Target, a thioesterase domain-containing protein from Syntrophomonadaceae: MDVKLYYEKSFGELPNCFQTMNAEFLKYVPDESISVVLPVLEEHLNPGGAMQGGFITAAFDNVFGPLAQLTLQSFGVATIMLSTNYHRPIFSGDNIKITAEVKMKGRTMIHMIAEAYNNEGKLIATANTTYVKTN

Starting design, a helical minibinder of 85 residues: SERDERLLRQLRQFFAFFLSSARKKLERGEDPEEVYEIFADILRLLHRMALRESDDPEVREVIDELFEQAMRALRRLREEARRRQ

Structure prediction before any mutation:
Amino acid sequence: MDVKLYYEKSFGELPNCFQTMNAEFLKYVPDESISVVLPVLEEHLNPGGAMQGGFITAAFDNVFGPLAQLTLQSFGVATIMLSTNYHRPIFSGDNIKITAEVKMKGRTMIHMIAEAYNNEGKLIATANTTYVKTN
Amino acid sequence: SERDERLLRQLRQFFAFFLSSARKKLERGEDPEEVYEIFADILRLLHRMALRESDDPEVREVIDELFEQAMRALRRLREEARRRQ
């Protein structure tokens, strides 16, 4: 399976990893969790000044992807399902702090959950996902 | 091959990402030795993962070279952070 084509099918033309969203890696606990922070960028805002839900979902994918890759020890992974719930808007000048956790791991698949918080520690969004190893 | 080119591109991007994150942590004043140890472990893991994905000796040599470049960059970041004290 072509990982790039699979990502494009799931999320359009997804950018490479963390760098497009200025993500900063905070913490990694092997087989358990990864935490990152990303700024809210002006180009990701809707007309009302809040970050668009699609970019919030992309932010979760920036966290889930590496957690899956590092945990399954494979660069070849693909998203089977990603579900996001939006709880609170977030605006320019803030940061999104995401912690993703492994909930179930098999040899070739992984189920993860994540929560996103603003700088004040308030819940912005939640997500869950299943990834599979493609190699 | 195209698969090997994708592997090398992904590895380079991951190295760049983790080095950028290490730099930001050091700029905020985190302990250079702790930052170095954490990120060196991540770079070593990525190196091992990449080597498992190709048996081509030429590709494996490039993987090793990229890893050595990343480690050299991380050492430089630690050195620069030490001097800012």

The site centered on a largely nonpolar stretch of the target, taking in Phe18, Phe25, Pro66, Leu70 and Phe75. The binder covered it with its first two helices, and also made hydrogen bonds to the target's Gln73 and exposed backbone, plus a salt bridge to its Glu24. Every structure and effect described here was computed, and none has been confirmed by experiment.

## Mutant 1: R12L

R12L was predicted to stabilize the complex. Arg12, on the binder's first helix, had made no lasting contact, whereas leucine settled against the target's Phe11 and Leu14. A little extra packing on this greasy loop may have supplied the gain. The mutant became the current lead.

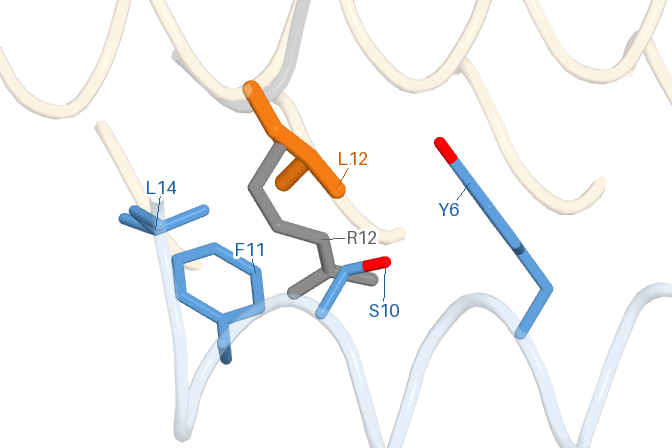
R12L near the target's Phe11 and Leu14, with the old side chain in gray, the new one in orange and target residues in blue. Here and below, any dashes link polar atoms that lie close in one sampled model; the description keeps to bonds found in a majority of the models.

## Mutant 2: A50M

With A50M, the complex was predicted to be greatly destabilized, and the change was dropped. Ala50, on the binder's second helix, had only grazed the target's Phe75. The mutant could not be placed reliably on the target, possibly because methionine was too large for that space.

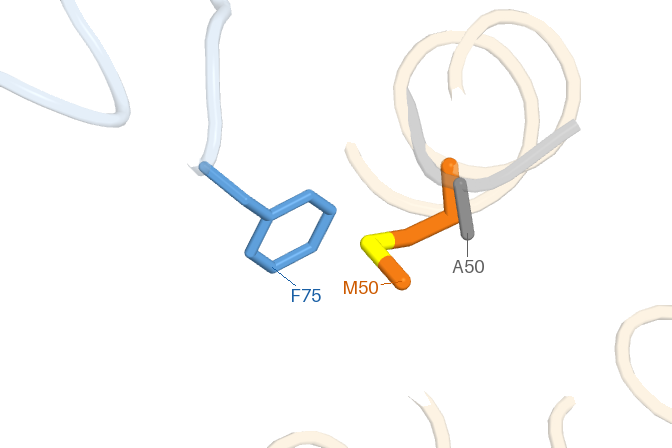
A50M beside the target's Phe75, overlaid on the earlier design's pose.

## Mutant 3: Q13R + R28F + R52E

Q13R + R28F + R52E was predicted to bind far more weakly and was discarded. In the binder, Gln13 had hydrogen-bonded to the backbone of target Pro15 and touched Asn16, Arg28 had paired with target Glu24, and Arg52 had brushed target Gln73. Phenylalanine cannot keep a salt bridge, but with three changes and no trustworthy pose, the cause stayed open.

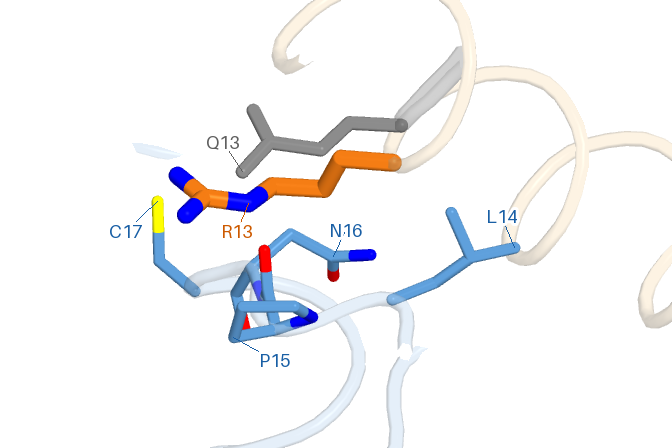
Q13R near the target's Pro15 and Asn16, superimposed on the earlier design's pose.

## Mutant 4: Q10E + S21T + K25R

For Q10E + S21T + K25R, much weaker binding was predicted, so the current lead stayed. The binder's Gln10 had rested on target Phe75, while its Ser21 and Lys25 had hydrogen-bonded to the backbone of target Phe25 and Leu26, respectively. These look like conservative swaps, yet together they left the binding mode uncertain. None could be blamed individually.

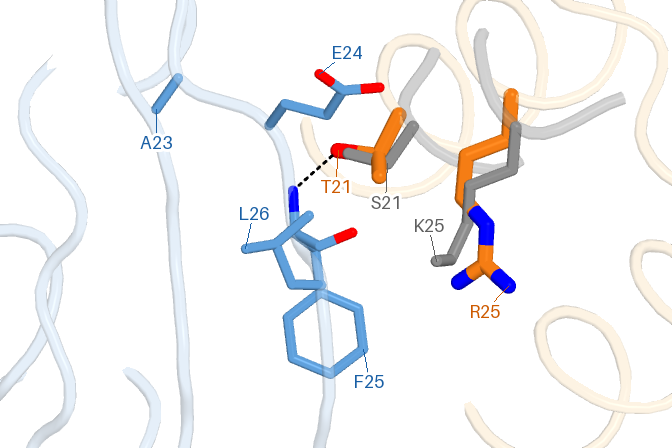
S21T and K25R along target residues Ala23 to Leu26.

## Mutant 5: M49S

M49S was predicted to destabilize the complex severely and was not kept. Met49, on the binder's second helix, had lain across the target's Gln73, Ser74 and Phe75. No dependable pose emerged with serine, which was probably too short and polar to cover that loop.

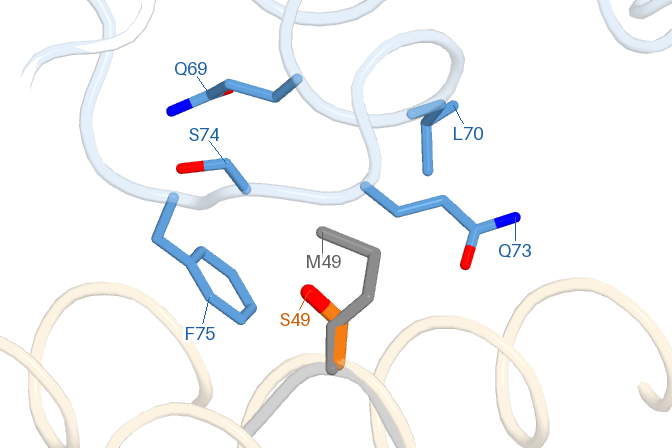
M49S by the target's Gln73, Ser74 and Phe75, shown on the earlier design's pose.

## Mutant 6: F14Y + K25Q

F14Y + K25Q was predicted to bind far more tightly and became the current lead. The binder's Tyr14 kept phenylalanine's contacts with target Pro66, Gln69 and Phe75, reached target Phe18, and added a hydrogen bond to Gln69. Tyrosine plausibly suited a nonpolar patch with a polar partner at its edge.

The binder's Gln25 hydrogen-bonded to the backbone of target Phe25, giving up lysine's bond to Leu26 and its packing against both residues. Binder Ile42 also lost touch with target Tyr28. This mutant alone could not divide the credit between the two changes.

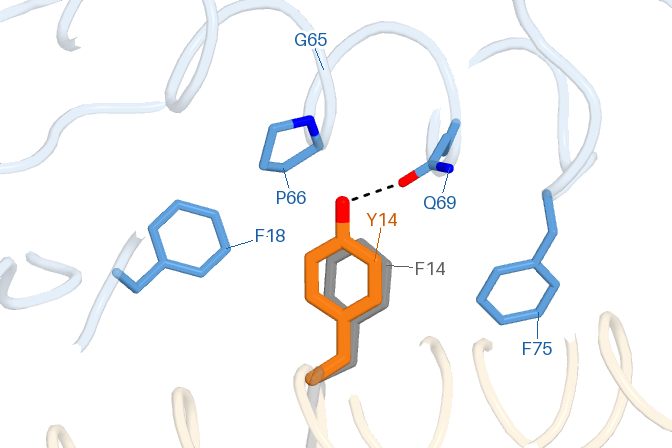
F14Y among the target's Phe18, Pro66, Gln69 and Phe75.

## Mutant 7: A70L

A70L brought a large predicted destabilization and was set aside. Ala70, on the binder's third helix, had been just within reach of the target's Phe11, and the mutant had no convincing docked arrangement. Leucine may have crowded the interface or the binder's own helices, though the contacts did not show which.

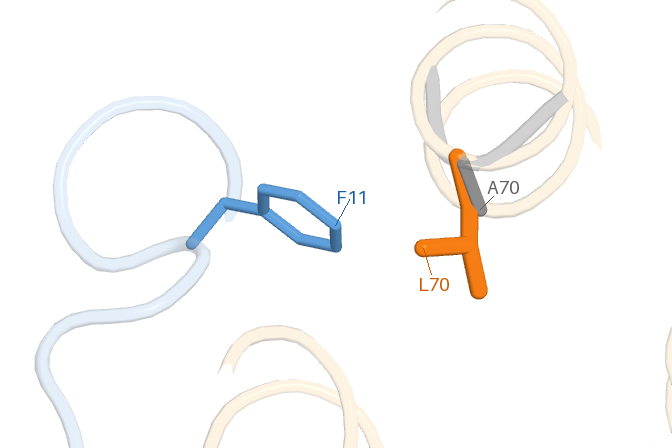
A70L near the target's Phe11, laid over the earlier design's pose.

## Mutant 8: M49V

M49V was predicted to bind more weakly, so methionine stayed. Valine still touched the target's Gln73, Ser74 and Phe75 but missed Leu70, which Met49 reached in the current lead. Elsewhere, binder Leu45 lost target Gln73, binder Leu11 gained target Phe75, and binder Glu58 approached the like-charged target Asp2. Taken with the serine result, this suggested that position 49 needed length as well as nonpolar character.

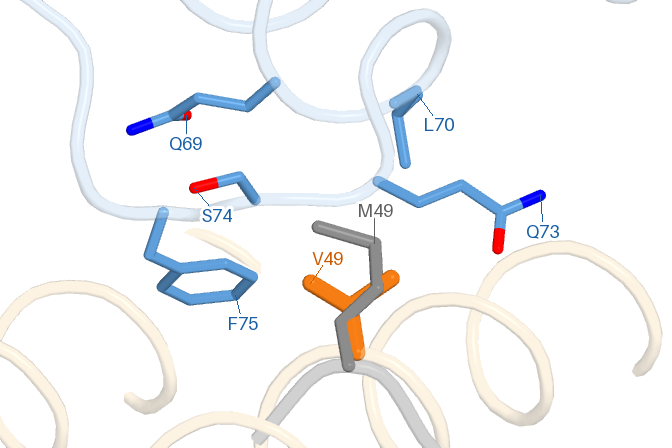
M49V with the target's Leu70, Gln73, Ser74 and Phe75.

## Mutant 9: E53L

E53L was predicted to destabilize the complex strongly and was rejected. The binder's Glu53 had hydrogen-bonded to target Ser74 and the backbone of Phe75, while also leaning against Phe75. Leucine preserved only the packing. Binder Gln10 lost its bond to target Gln69 too, although binder Arg52 gained one to the backbone of target Gln73. The carboxylate had probably helped anchor this loop.

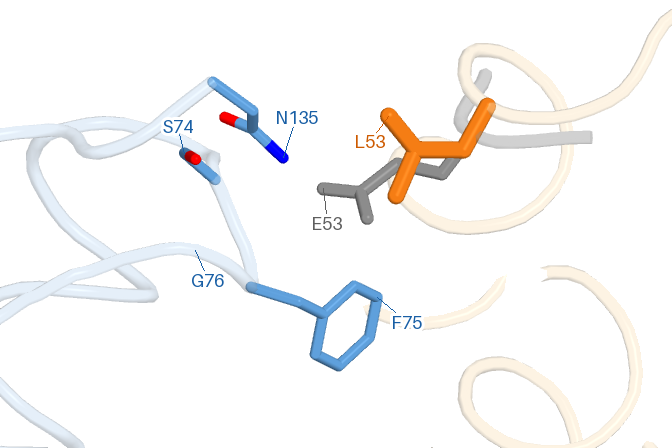
E53L next to the target's Ser74, Phe75, Gly76 and Asn135.

## Mutant 10: F17W

Tighter binding was predicted for F17W, which took over as the current lead. The binder's Phe17 had touched target Phe18, Ala23, Glu24 and Phe25. Tryptophan kept both aromatic partners, traded the other packing for Val36 and Pro66, and hydrogen-bonded to the Ala23 backbone. Its larger ring likely filled the hollow better, with the indole NH offering a donor that phenylalanine lacks. Binder Ile42 also regained target Tyr28, and binder Glu5 met target Met1.

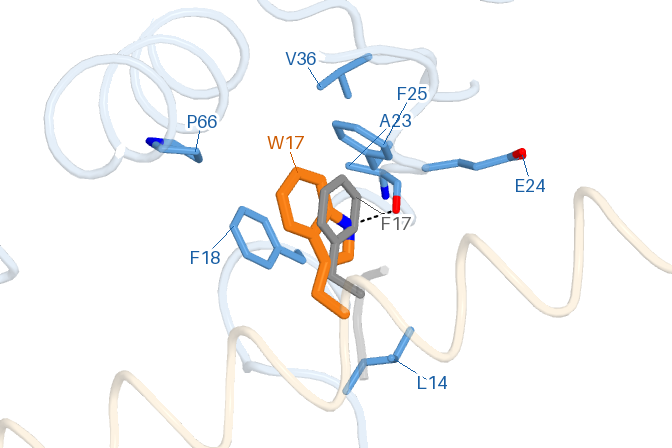
F17W amid the target's Phe18, Ala23, Phe25, Val36 and Pro66.

## Mutant 11: Y14M + A50S + E53D

Y14M + A50S + E53D was predicted to bind much more weakly and went no further. The binder's Met14 touched only target Leu70, abandoning all of tyrosine's partners, while its Ser50 pressed closer to target Phe75. Its Asp53, one carbon shorter than glutamate, lost hydrogen bonds to target Asn135 and the Phe75 backbone. Binder Gln10 also let go of target Gln69. The losses at 14 and 53 were both plausible causes.

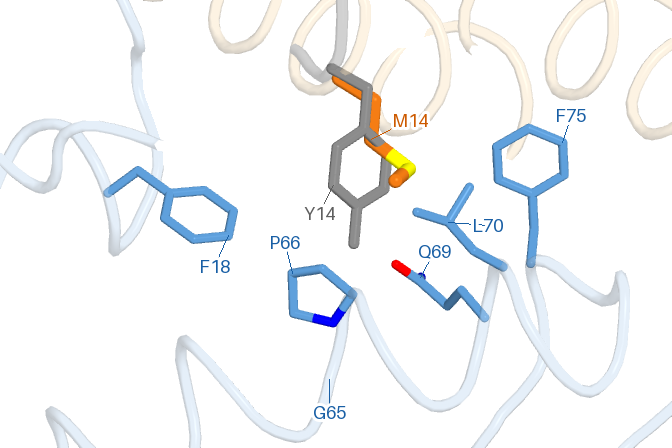
Y14M with the target's Phe18, Pro66, Gln69, Leu70 and Phe75.

## Mutant 12: Q10R + S21V

The pair Q10R + S21V was predicted to destabilize the complex sharply, leaving the current lead in place. The binder's Arg10 bonded to the backbone of target Phe75 instead of to Gln69. Its Val21 still touched target Phe25 but had no hydroxyl to bond to that backbone. Binder Trp17 also lost its hold on target Ala23 and Val36, so either change may have shifted the first helix.

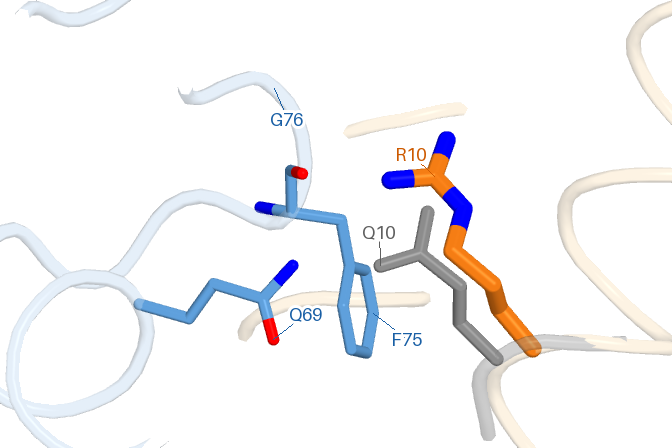
Q10R near the target's Gln69, Phe75 and Gly76.

## Mutant 13: Y14F

Y14F, a reversion, was predicted to bind far more weakly, and tyrosine was retained. Phenylalanine still met the target's Pro66, Gln69 and Phe75, but the Gln69 hydrogen bond and the Phe18 contact disappeared. Since only a hydroxyl was removed, this isolated its value and suggested that F14Y had driven much of the gain in mutant 6.

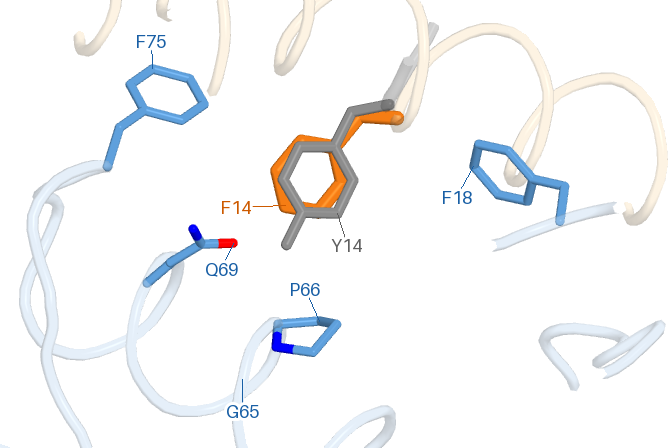
Y14F facing the target's Phe18, Pro66, Gln69 and Phe75.

## Mutant 14: E68D

E68D left predicted stability essentially unchanged and was not adopted. Neither acid engaged the target from this spot on the binder's third helix, so shortening the side chain presumably mattered little.

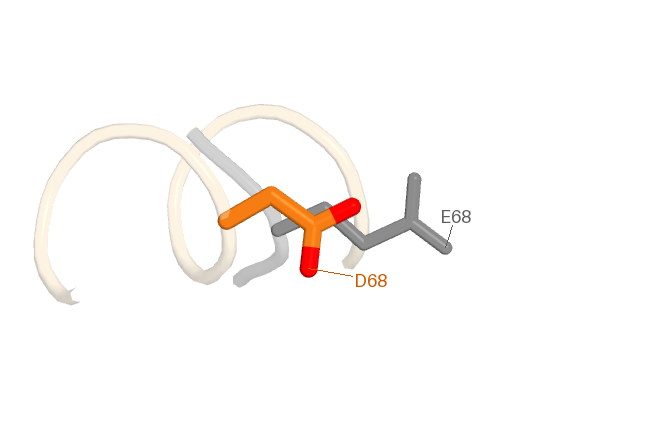
E68D, with no target residue near enough to be drawn.

## Mutant 15: L12W

L12W was predicted to bind about as tightly as the current lead, which was kept. By now the binder's Leu12 showed no persistent contact, while tryptophan reached target Ser10, Phe11 and Pro15. Binder Ala16 and Leu19 picked up target Pro15 and Leu14, respectively, but binder Tyr14 lost target Phe18. Gains at the rim may have been offset at the center.

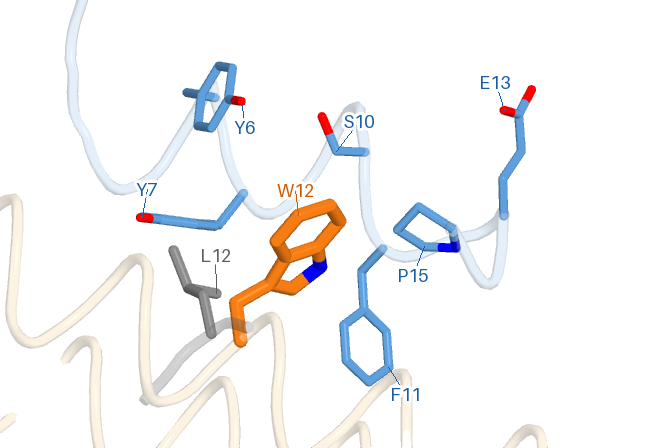
L12W beside the target's Ser10, Phe11 and Pro15.

## Mutant 16: L12K + E65L

L12K + E65L made no real difference to predicted binding and was not carried forward. The binder's Lys12 touched target Leu14, its Leu65 gained a contact with target Tyr7 that glutamate had lacked, and its Leu66 moved from Tyr7 to target Phe11. Position 12 thus seemed tolerant of varied chemistry, so greasiness alone did not explain mutant 1.

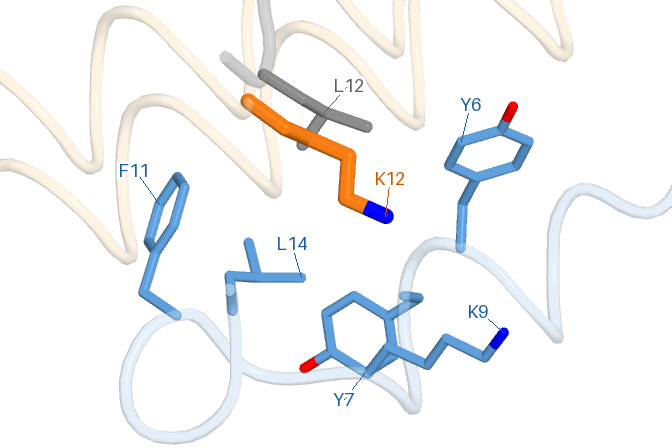
L12K near the target's Tyr7, Phe11 and Leu14.

## Mutant 17: R6N + I38A + I42L

R6N + I38A + I42L was predicted to stabilize the complex and became the current lead. Binder positions 6 and 38 made no regular target contact before or after, and Leu42 met target Phe25 and Tyr28 just as isoleucine had. The contacts did not explain the gain or single out a change.

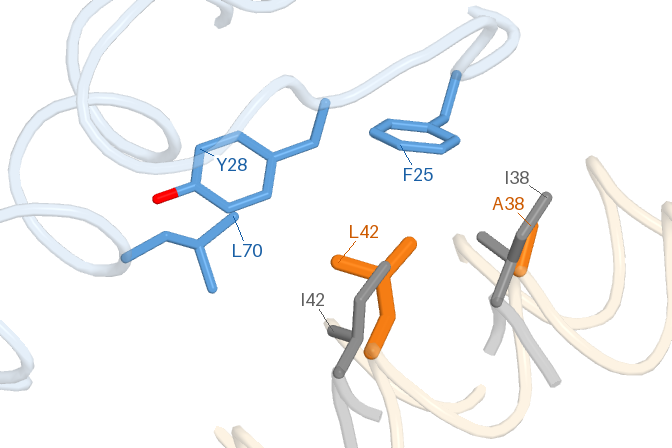
I42L and I38A, with the target's Phe25, Tyr28 and Leu70.

## Mutant 18: L45F

With L45F, predicted stability stayed about level, and leucine was kept. Both side chains lay against the target's Leu70 and Gln73, so the ring found no new partner. On the third helix, the binder's Gln69 lost contact with target Phe11.

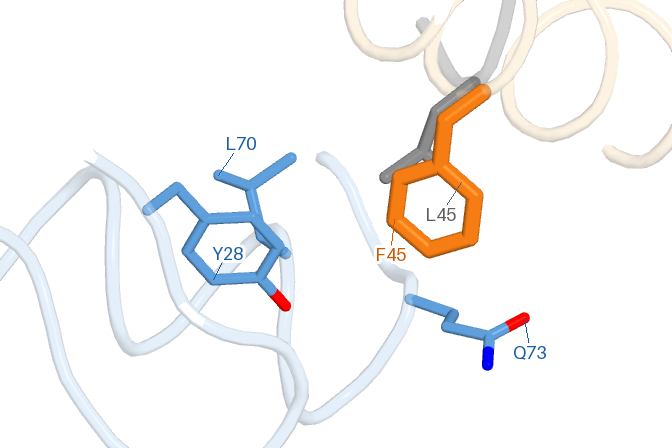
L45F by the target's Tyr28, Leu70 and Gln73.

## The resulting design

Mutant 17 was the best overall, carrying R6N + R12L + F14Y + F17W + K25Q + I38A + I42L. It had a confidently modelled interface and was predicted to bind far more tightly than the starting design.

Final sequence: SERDENLLRQLLQYFAWFLSSARKQLERGEDPEEVYEAFADLLRLLHRMALRESDDPEVREVIDELFEQAMRALRRLREEARRRQ

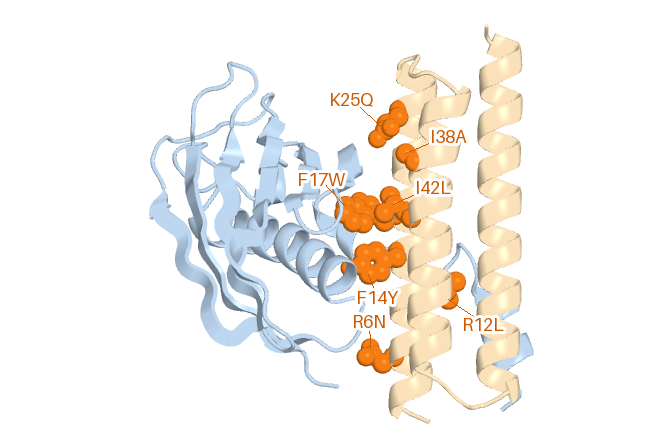
The whole final complex, with the target in pale blue, the binder in pale orange and side chains that differ from the start as orange spheres.

For this target, the predictions favored aromatic side chains that both pack and hydrogen-bond: binder Tyr14 against target Phe18, Pro66, Gln69 and Phe75, and binder Trp17 against target Phe18, Phe25 and the Ala23 backbone. Along the target's Phe75 loop, they favored a long nonpolar methionine at binder position 49 and a hydrogen-bonding glutamate at 53. The binder's Gln10, Gln13, Ser21 and Arg28 also looked worth preserving for their polar contacts, though each was changed only in combination.

Leucine was preferred to arginine at binder position 12, but there was otherwise latitude there and at 45 and 68. The predictions argued against removing the hydroxyl at 14, shortening 49, making 53 nonpolar, or putting bulky side chains in place of the binder's Ala50 and Ala70.